# Editing a nanobody against a bacterial DUF1642 protein

The target is a bacterial protein containing a DUF1642 domain. Its binding site combines strands with neighbouring loops and a short helical stretch. The binder is a nanobody of 117 residues, numbered sequentially along the chain, with three binding loops, CDR1 to CDR3.

Target sequence: MDNLVAVNKIDSLVEEKVELLINNQKVVAFNASPQELEIGEEYKAEIDIFTNDFLEITEQKNEQIKRIEHLNNFSYMLLGELLEDNVLDVGFFITSDLLEDYEHLVGHYISFEVDRLQIYCES

Starting nanobody: QVQLQESGGGLVQPGGSLRLSCAASGSVSNIFDMGWYRQAPGKQREPVAISKRSGRTYYAEPVKGRFTISRDNAQNKVYLQMNSLKPEDTAVYYCWLELYNDFPRSWGQGTQVTVSS

The predicted pose of the binder on its target:
């Protein structure tokens, strides 16, 4: 599922490290697409997750929170509603095949940590 | 231990077409992304195309509209259909894949594509 994103910054040392604006939120992501991004341009983009370990998903009990929390460098705590078709709604849409084993949590609010967000852009 | 085997490279005239294939074998479970890089003589490797397991695709600007990536998840193969080839497409083409939670990409040995009059 796509988002409309704007490129706010591109890191001077790690060119794949980009800061996006998505629904007025600043989001640090890794540019995994073959397309080069330009500061100030808008893109239709899929946002995916990357982790070096298995996902450790926790259900949100009495809260229905949609948000991301920047931990360090690329890593995030994600809080959101699991939707059909491997989509997580955190206030914008994350689409990942890593969610495929969690169908039983569709419609539930979940939270978990990831090592980075990855962006794939169409021109 | 994953092994990648490219095929389909060769010599072609400008405006011609080639189809590259890459077969993955070995411990190939949970393949995530697959794709192609190329390296021209004296240059760094550059990305060409990515196919996500969902079938969604992304292309480098110089190849958009001319190249088409596709994959067969059941057979763990990825393809690159290259049309309207130009001399600047001359390079060694490498396939690659990522496994779930496998930090390093696995790479093939490469296949030469030469576009010349």

All structures and outcomes here are computed, not measured. Each trial edits the best nanobody so far, called the template, and is compared with it.

## Trial 1

Arg53 to His, Tyr58 to Ile and Asn101 to Arg are made together, and predicted binding falls sharply.

The variant has no reliable pose, so only the old contacts can be read. In CDR2, Arg53 forms salt bridges with target Asp97 and Glu100, while Tyr58 lies against target Pro34, Tyr120, Cys121 and Glu122. In CDR3, Asn101 meets target Asn52. Histidine is mostly uncharged and isoleucine lacks a flat ring, so either could contribute to the loss.

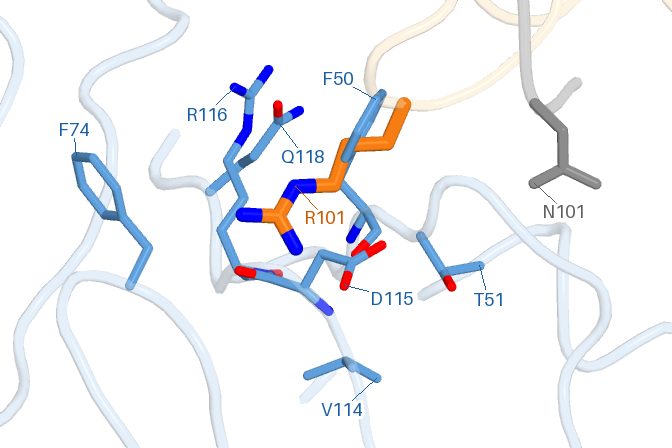
Asn101 to Arg, overlaid on the template's pose near target Phe50, Thr51 and Arg116, with the old side chain gray, the new one orange and target residues blue. The close-ups each come from a single predicted structure, whose polar contacts are dashed; the text goes by what most predictions agree on, which may be fewer bonds.

## Trial 2

With Asn101 to Ser alone, binding is expected to stay about level with the template.

The shorter serine has no consistent partner in place of target Asn52, and binder Arg56 loses its packing against target Glu46. The asparagine's contact appears dispensable. The starting design remains the template.

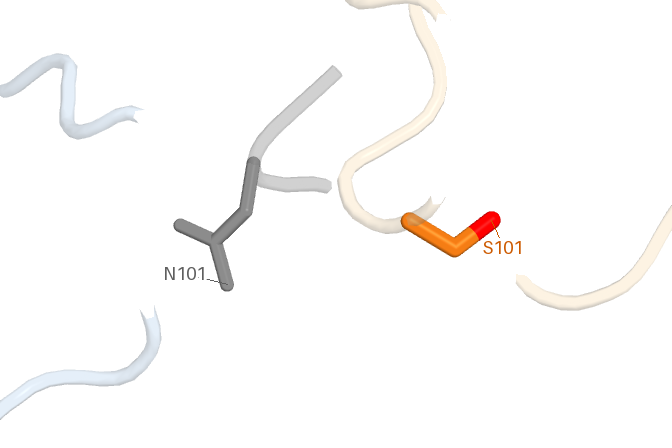
Asn101 to Ser, with the old binder overlaid on the new pose and no target residue near enough to draw.

## Trial 3

The mutant combining Phe32 to Tyr, Tyr58 to Leu and Tyr100 to Phe looks like a large step backward in predicted binding.

No dependable pose emerges. In the template, Phe32 of CDR1 and Tyr100 of CDR3 both touch target Leu98. Their edits only add or remove a hydroxyl, whereas Leu58 removes a whole ring. Position 58 is thus a suspect again, though an unproven one.

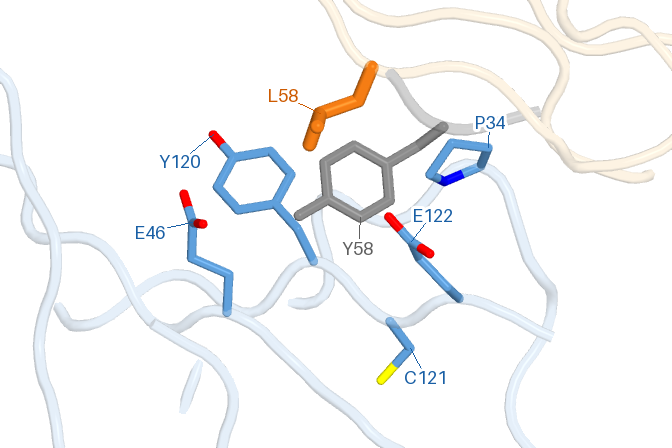
Tyr58 to Leu beside target Pro34, Glu46, Tyr120, Cys121 and Glu122.

## Trial 4

With Phe32 to Met and Tyr58 to Phe, the nanobody is predicted to bind more strongly than the template.

Flexible, nonpolar Met32 keeps the contact with target Leu98. Phe58 gives up the hydrogen bond to target Glu46 but still covers target Pro34, Tyr120, Cys121 and Glu122, suggesting that the ring matters more than the hydroxyl. Binder Tyr100 also gains contact with target Phe54. Neither edit can take sole credit, and both enter the template.

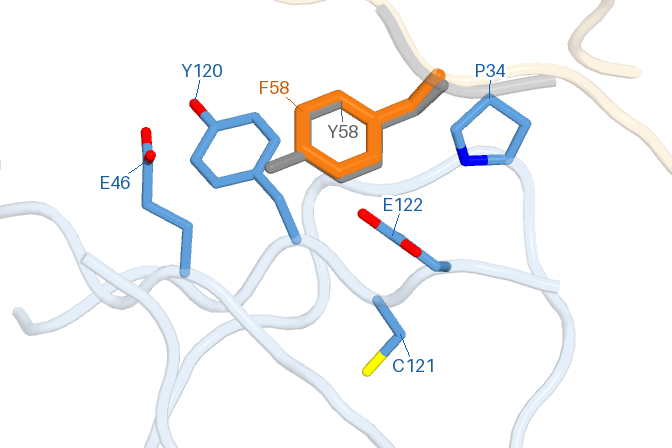
Tyr58 to Phe among target Pro34, Glu46, Tyr120, Cys121 and Glu122.

## Trial 5

After Arg53 to Ser and Asn101 to Ile, the nanobody is predicted to bind far less readily.

The model cannot place it with confidence. Serine cannot reproduce the arginine's salt bridges to target Asp97 and Glu100, and isoleucine lacks the amide of Asn101, which in this template hydrogen-bonds to the backbone of target Asp53. As in Trial 1, removing Arg53 accompanies a heavy loss, but not in isolation.

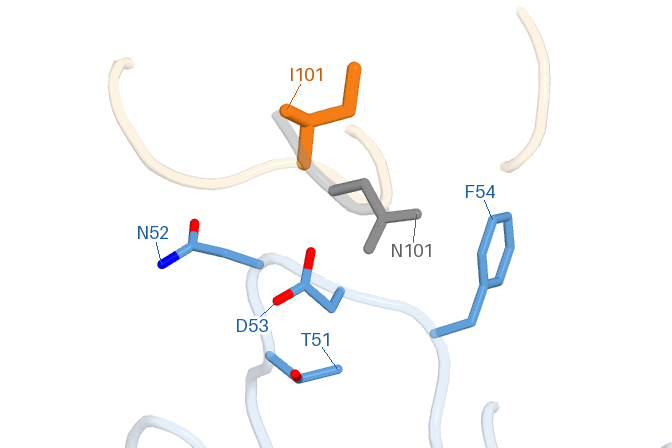
Asn101 to Ile, overlaid on the template's pose near target Thr51, Asn52, Asp53 and Phe54.

## Trial 6

With Ile50 to Leu, binding is expected to increase.

This CDR2 residue touches target Ser33, Pro34 and Tyr120 as isoleucine, and keeps Pro34 and Tyr120 as leucine. The contacts alone do not explain the gain. Leucine branches one carbon farther from the backbone, which may fit better between the two target rings. Leu50 is carried forward.

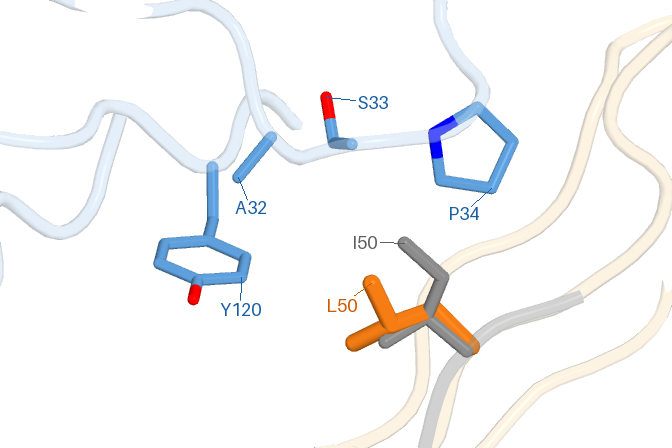
Ile50 to Leu beside target Ala32, Ser33, Pro34 and Tyr120.

## Trial 7

The mutant with Asp33 to Arg, Tyr100 to Arg and Asn101 to Arg looks about even with the template in predicted binding.

In CDR1, Arg33 keeps the aspartate's hydrogen bond and packing with target Tyr120. Arg100 retains target Leu98 and trades the tyrosine's contacts with target Thr51, Phe54 and Leu55 for salt bridges to target Glu100 and Asp101. Arg101 pairs with target Asp53. Positive charge suits this acidic surface, but the new pairs may merely offset lost packing and the cost of shedding water. The template is unchanged.

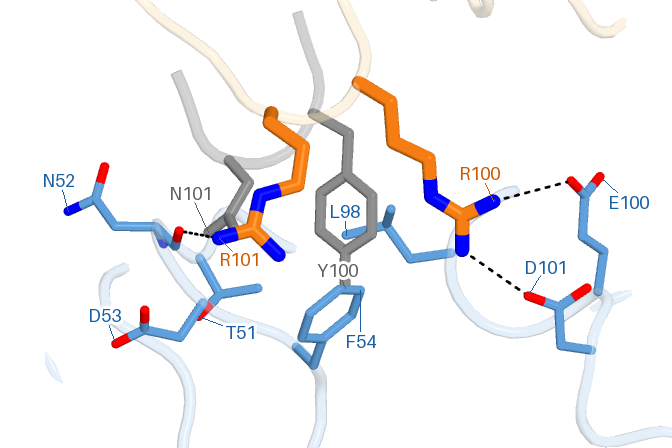
Tyr100 to Arg and Asn101 to Arg near target Asn52, Asp53, Phe54, Leu98, Glu100 and Asp101.

## Trial 8

The variant with Phe58 to Asp and Asn101 to Asp is predicted to bind much more weakly.

It finds no trustworthy pose. Asp58 replaces a ring with a negative charge where the template touches target Pro34 and Glu122, and Asp101 puts another where the asparagine touches target Asp53. Repulsion and lost packing are both plausible causes.

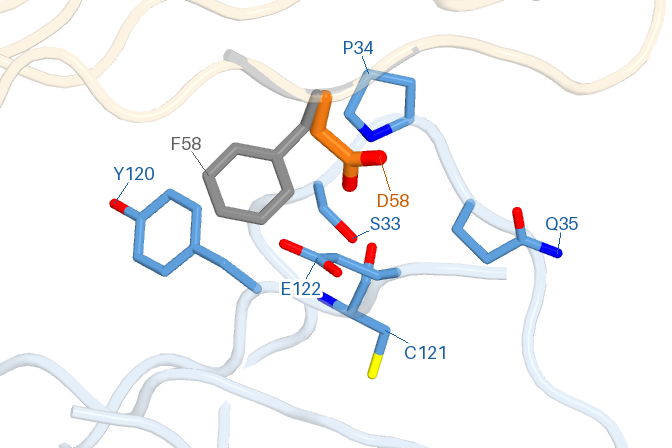
Phe58 to Asp, overlaid on the template's pose near target Pro34, Tyr120, Cys121 and Glu122.

## Trial 9

With Thr57 to Ala, Asn101 to Ser and Asp102 to Asn, the nanobody is predicted to bind more readily.

Position 57 in CDR2 has no lasting target contact before or after. Ser101 only grazes target Phe50, Thr51 and Asn52. Asn102, unlike the aspartate, settles against target Asn52 and hydrogen-bonds to it through its own backbone. Binder Met32 gains contact with target Asp48, while binder Ser54 loses a backbone hydrogen bond to target Asp97.

Removing a negative charge may let CDR3 approach the acidic target, although the edits are not separated here. All three join the template.

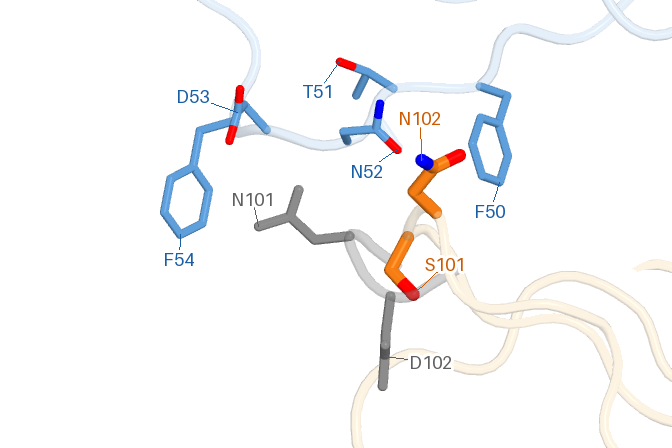
Asn101 to Ser and Asp102 to Asn beside target Phe50, Thr51, Asn52 and Asp53.

## Trial 10

With Leu50 to Gly, Tyr59 to Leu and Asn102 to Phe, binding is expected to decrease steeply.

Leu50 contacts target Ala32, Pro34 and Tyr120, whereas glycine only skims Pro34 and probably leaves a gap. Position 59 in CDR2 is peripheral with either side chain. Phe102 still touches target Asn52 but loses the backbone hydrogen bond. Binder Phe58 also parts from target Glu122. The template stays.

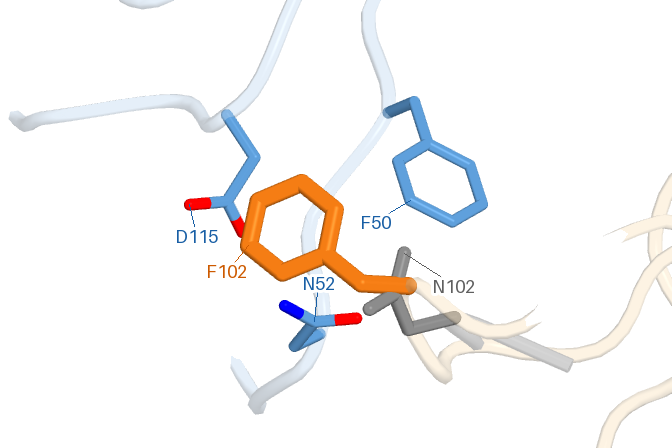
Asn102 to Phe near target Phe50, Asn52 and Asp115.

## Trial 11

The mutant with Phe58 to Leu and Tyr100 to Ser looks far worse in predicted binding.

Leu58 keeps target Pro34 and Tyr120 but no longer reaches Cys121 or Glu122. Ser100 leaves target Leu98 and only brushes Thr51. Binder Asn102 also loses its hydrogen bond to target Asn52. Both edits shrink side chains that cover target surface, and either may be costly.

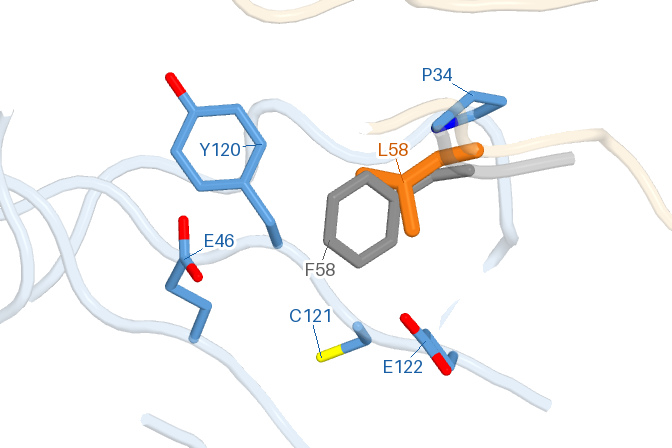
Phe58 to Leu beside target Pro34, Tyr120, Cys121 and Glu122.

## Trial 12

With Ser101 to Ile, the nanobody is predicted to bind more weakly than the template.

Ile101 and binder Tyr100 both gain contact with target Phe54. However, three other binder contacts disappear: Met32 with target Asp48, the Glu98 salt bridge to target Arg116, and the Asn102 hydrogen bond to target Asn52. The branched side chain may shift CDR3, costing more than its hydrophobic contact returns. Ser101 is retained.

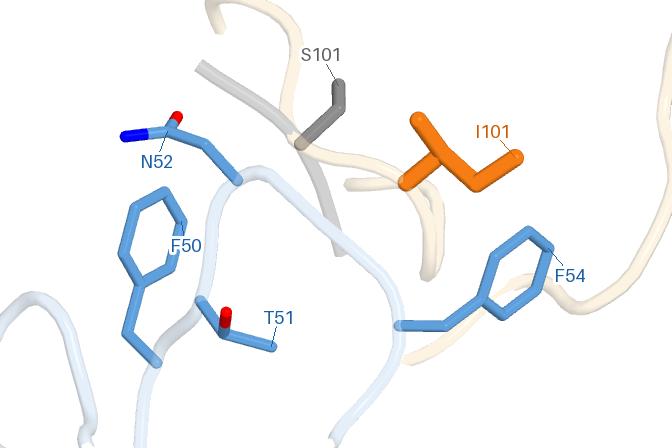
Ser101 to Ile near target Phe50, Thr51, Asn52 and Phe54.

## Trial 13

After Asp33 to Glu, Phe58 to Leu and Ser101 to Phe, the nanobody is predicted to bind much less readily.

Glu33 preserves the hydrogen bond and packing with target Tyr120, while Leu58 loses target Cys121. Phe101 reaches target Thr51, Asp53 and Leu98, but neighbouring Asn102 lets go of target Asn52 entirely. The missing ring at 58 and the added bulk at 101 are both candidates for the loss.

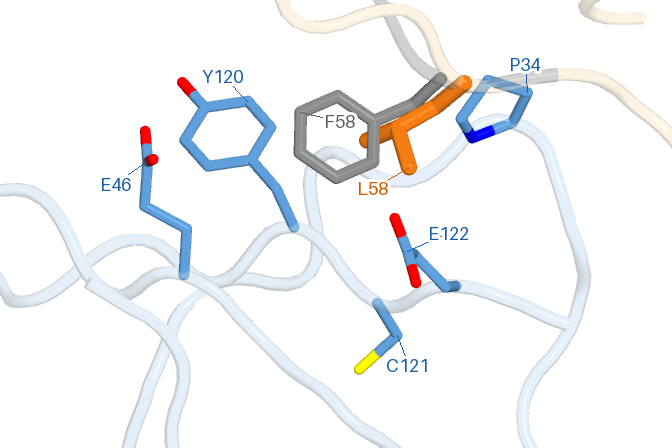
Phe58 to Leu near target Pro34, Glu46, Tyr120, Cys121 and Glu122.

## Trial 14

With Leu50 to Ile alone, binding is expected to drop substantially.

Isoleucine keeps target Pro34 but loses Ala32 and Tyr120. The contacts of binder Met32 and Glu98 and the Asn102 hydrogen bond vanish, as in Trial 12. This reversal agrees with Trial 6. Since the two side chains are isomers, shape is the likely difference, and a poor fit here may tilt the whole nanobody.

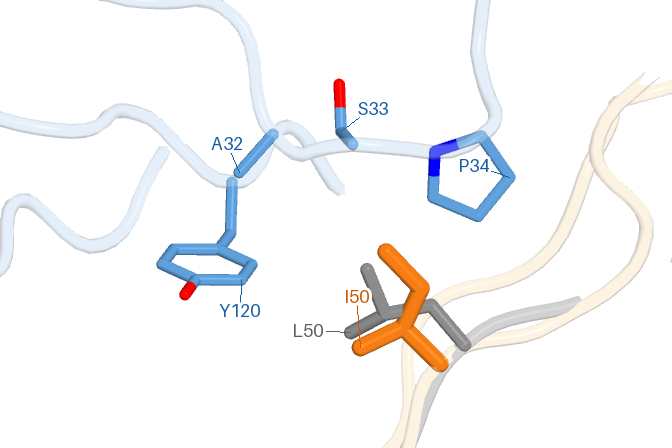
Leu50 to Ile beside target Ala32, Ser33, Pro34 and Tyr120.

## Trial 15

The mutant with Met32 to Asn, Tyr59 to Phe and Ser101 to Phe looks like a step backward in predicted binding.

Asn32 leaves target Asp48 and only grazes target Gln118 and Tyr120. Phe59 remains at the margin. Phe101 spreads across target Thr51 to Phe54 and Leu98, yet the Asn102 hydrogen bond is lost again. Broader contact at 101 does not secure a better design, though Asn32 may share the blame.

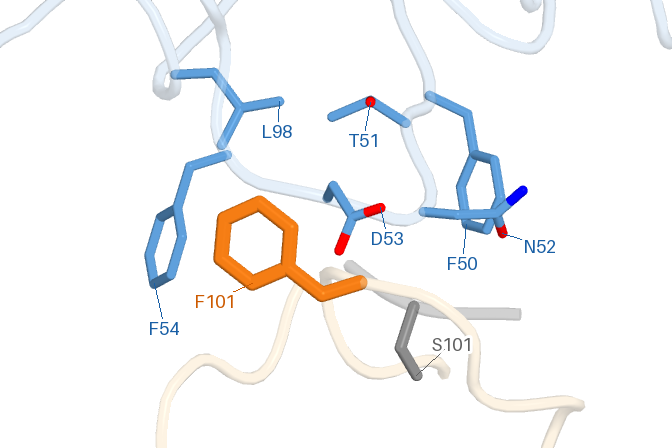
Ser101 to Phe among target Thr51, Asn52, Asp53, Phe54 and Leu98.

## Trial 16

The variant with Phe58 to Tyr and Asn102 to Glu is predicted to bind more weakly.

Tyr58 keeps the ring's contacts, adds target Ser33 and restores the hydrogen bond to target Glu46. Glu102 has no stable hold on target Asn52, much like the original aspartate. This suggests that negative charge is unwelcome at 102, although the tyrosine's share is unknown.

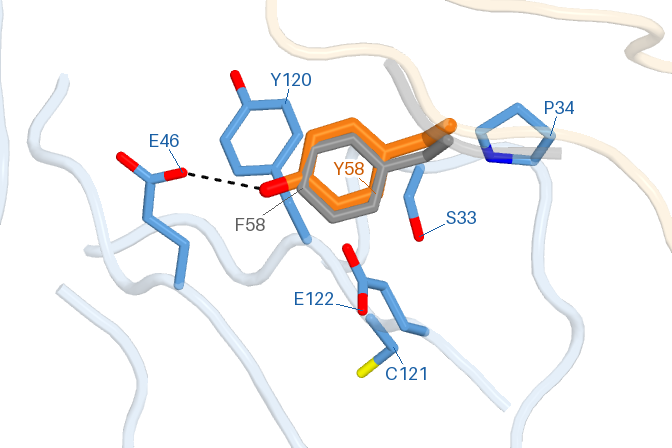
Phe58 to Tyr beside target Ser33, Pro34, Glu46, Tyr120 and Glu122.

## Trial 17

With Leu50 to Tyr, the nanobody is predicted to bind far less readily.

Tyr50 touches target Ala32, Ser33 and Pro34 but misses Tyr120. Binder Asp33 also loses its packing against target Tyr120, and the Met32 contact and Asn102 hydrogen bond disappear. The ring is probably too large for the space that leucine fills.

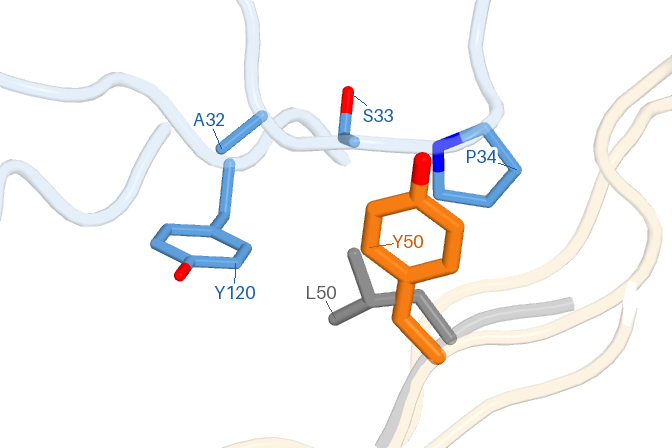
Leu50 to Tyr near target Ala32, Ser33, Pro34 and Tyr120.

## What this target asks of a binder

The best design is that of Trial 9, carrying Phe32 to Met, Ile50 to Leu, Thr57 to Ala, Tyr58 to Phe, Asn101 to Ser and Asp102 to Asn. Its interface is modelled with confidence, and its predicted binding is far better than the starting design's.

Final nanobody: QVQLQESGGGLVQPGGSLRLSCAASGSVSNIMDMGWYRQAPGKQREPVALSKRSGRAFYAEPVKGRFTISRDNAQNKVYLQMNSLKPEDTAVYYCWLELYSNFPRSWGQGTQVTVSS

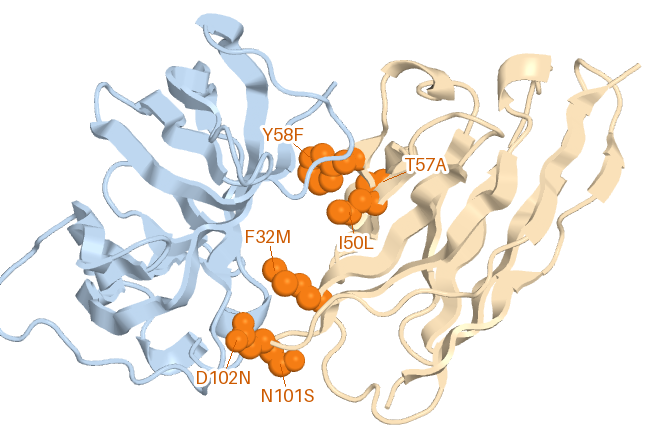
The final complex, with the target pale blue, the binder pale orange and side chains that differ from the start shown as orange spheres.

The predictions favor a closely fitted hydrophobic centre over target Pro34 and Tyr120. Leucine at binder position 50 has the clearest support, outperforming isoleucine and tyrosine in single edits. Position 58 appears to need an aromatic ring: every variant without one fares far worse, though each carries other edits. Binder Asp33 adds a hydrogen bond to target Tyr120, a role glutamate and arginine can also fill.

Around this centre, the modelled interface pairs positive CDR2 residues with target acids: Lys52 with Glu46 and Asp48, Arg53 with Glu100, and Arg56 with Asp2, Glu46 and Glu122. Of these binder residues, only Arg53 is varied, and never alone.

In CDR3, the predictions favor a large side chain at 100 that reaches target Leu98, a small polar one at 101, and a neutral asparagine at 102 whose backbone bonds to target Asn52. They argue against shrinking or enlarging Leu50 and, more tentatively, against losing the ring at 58 or the charge at 53, placing bulky hydrophobic residues at 101, or bringing acidic side chains to 58, 101 or 102.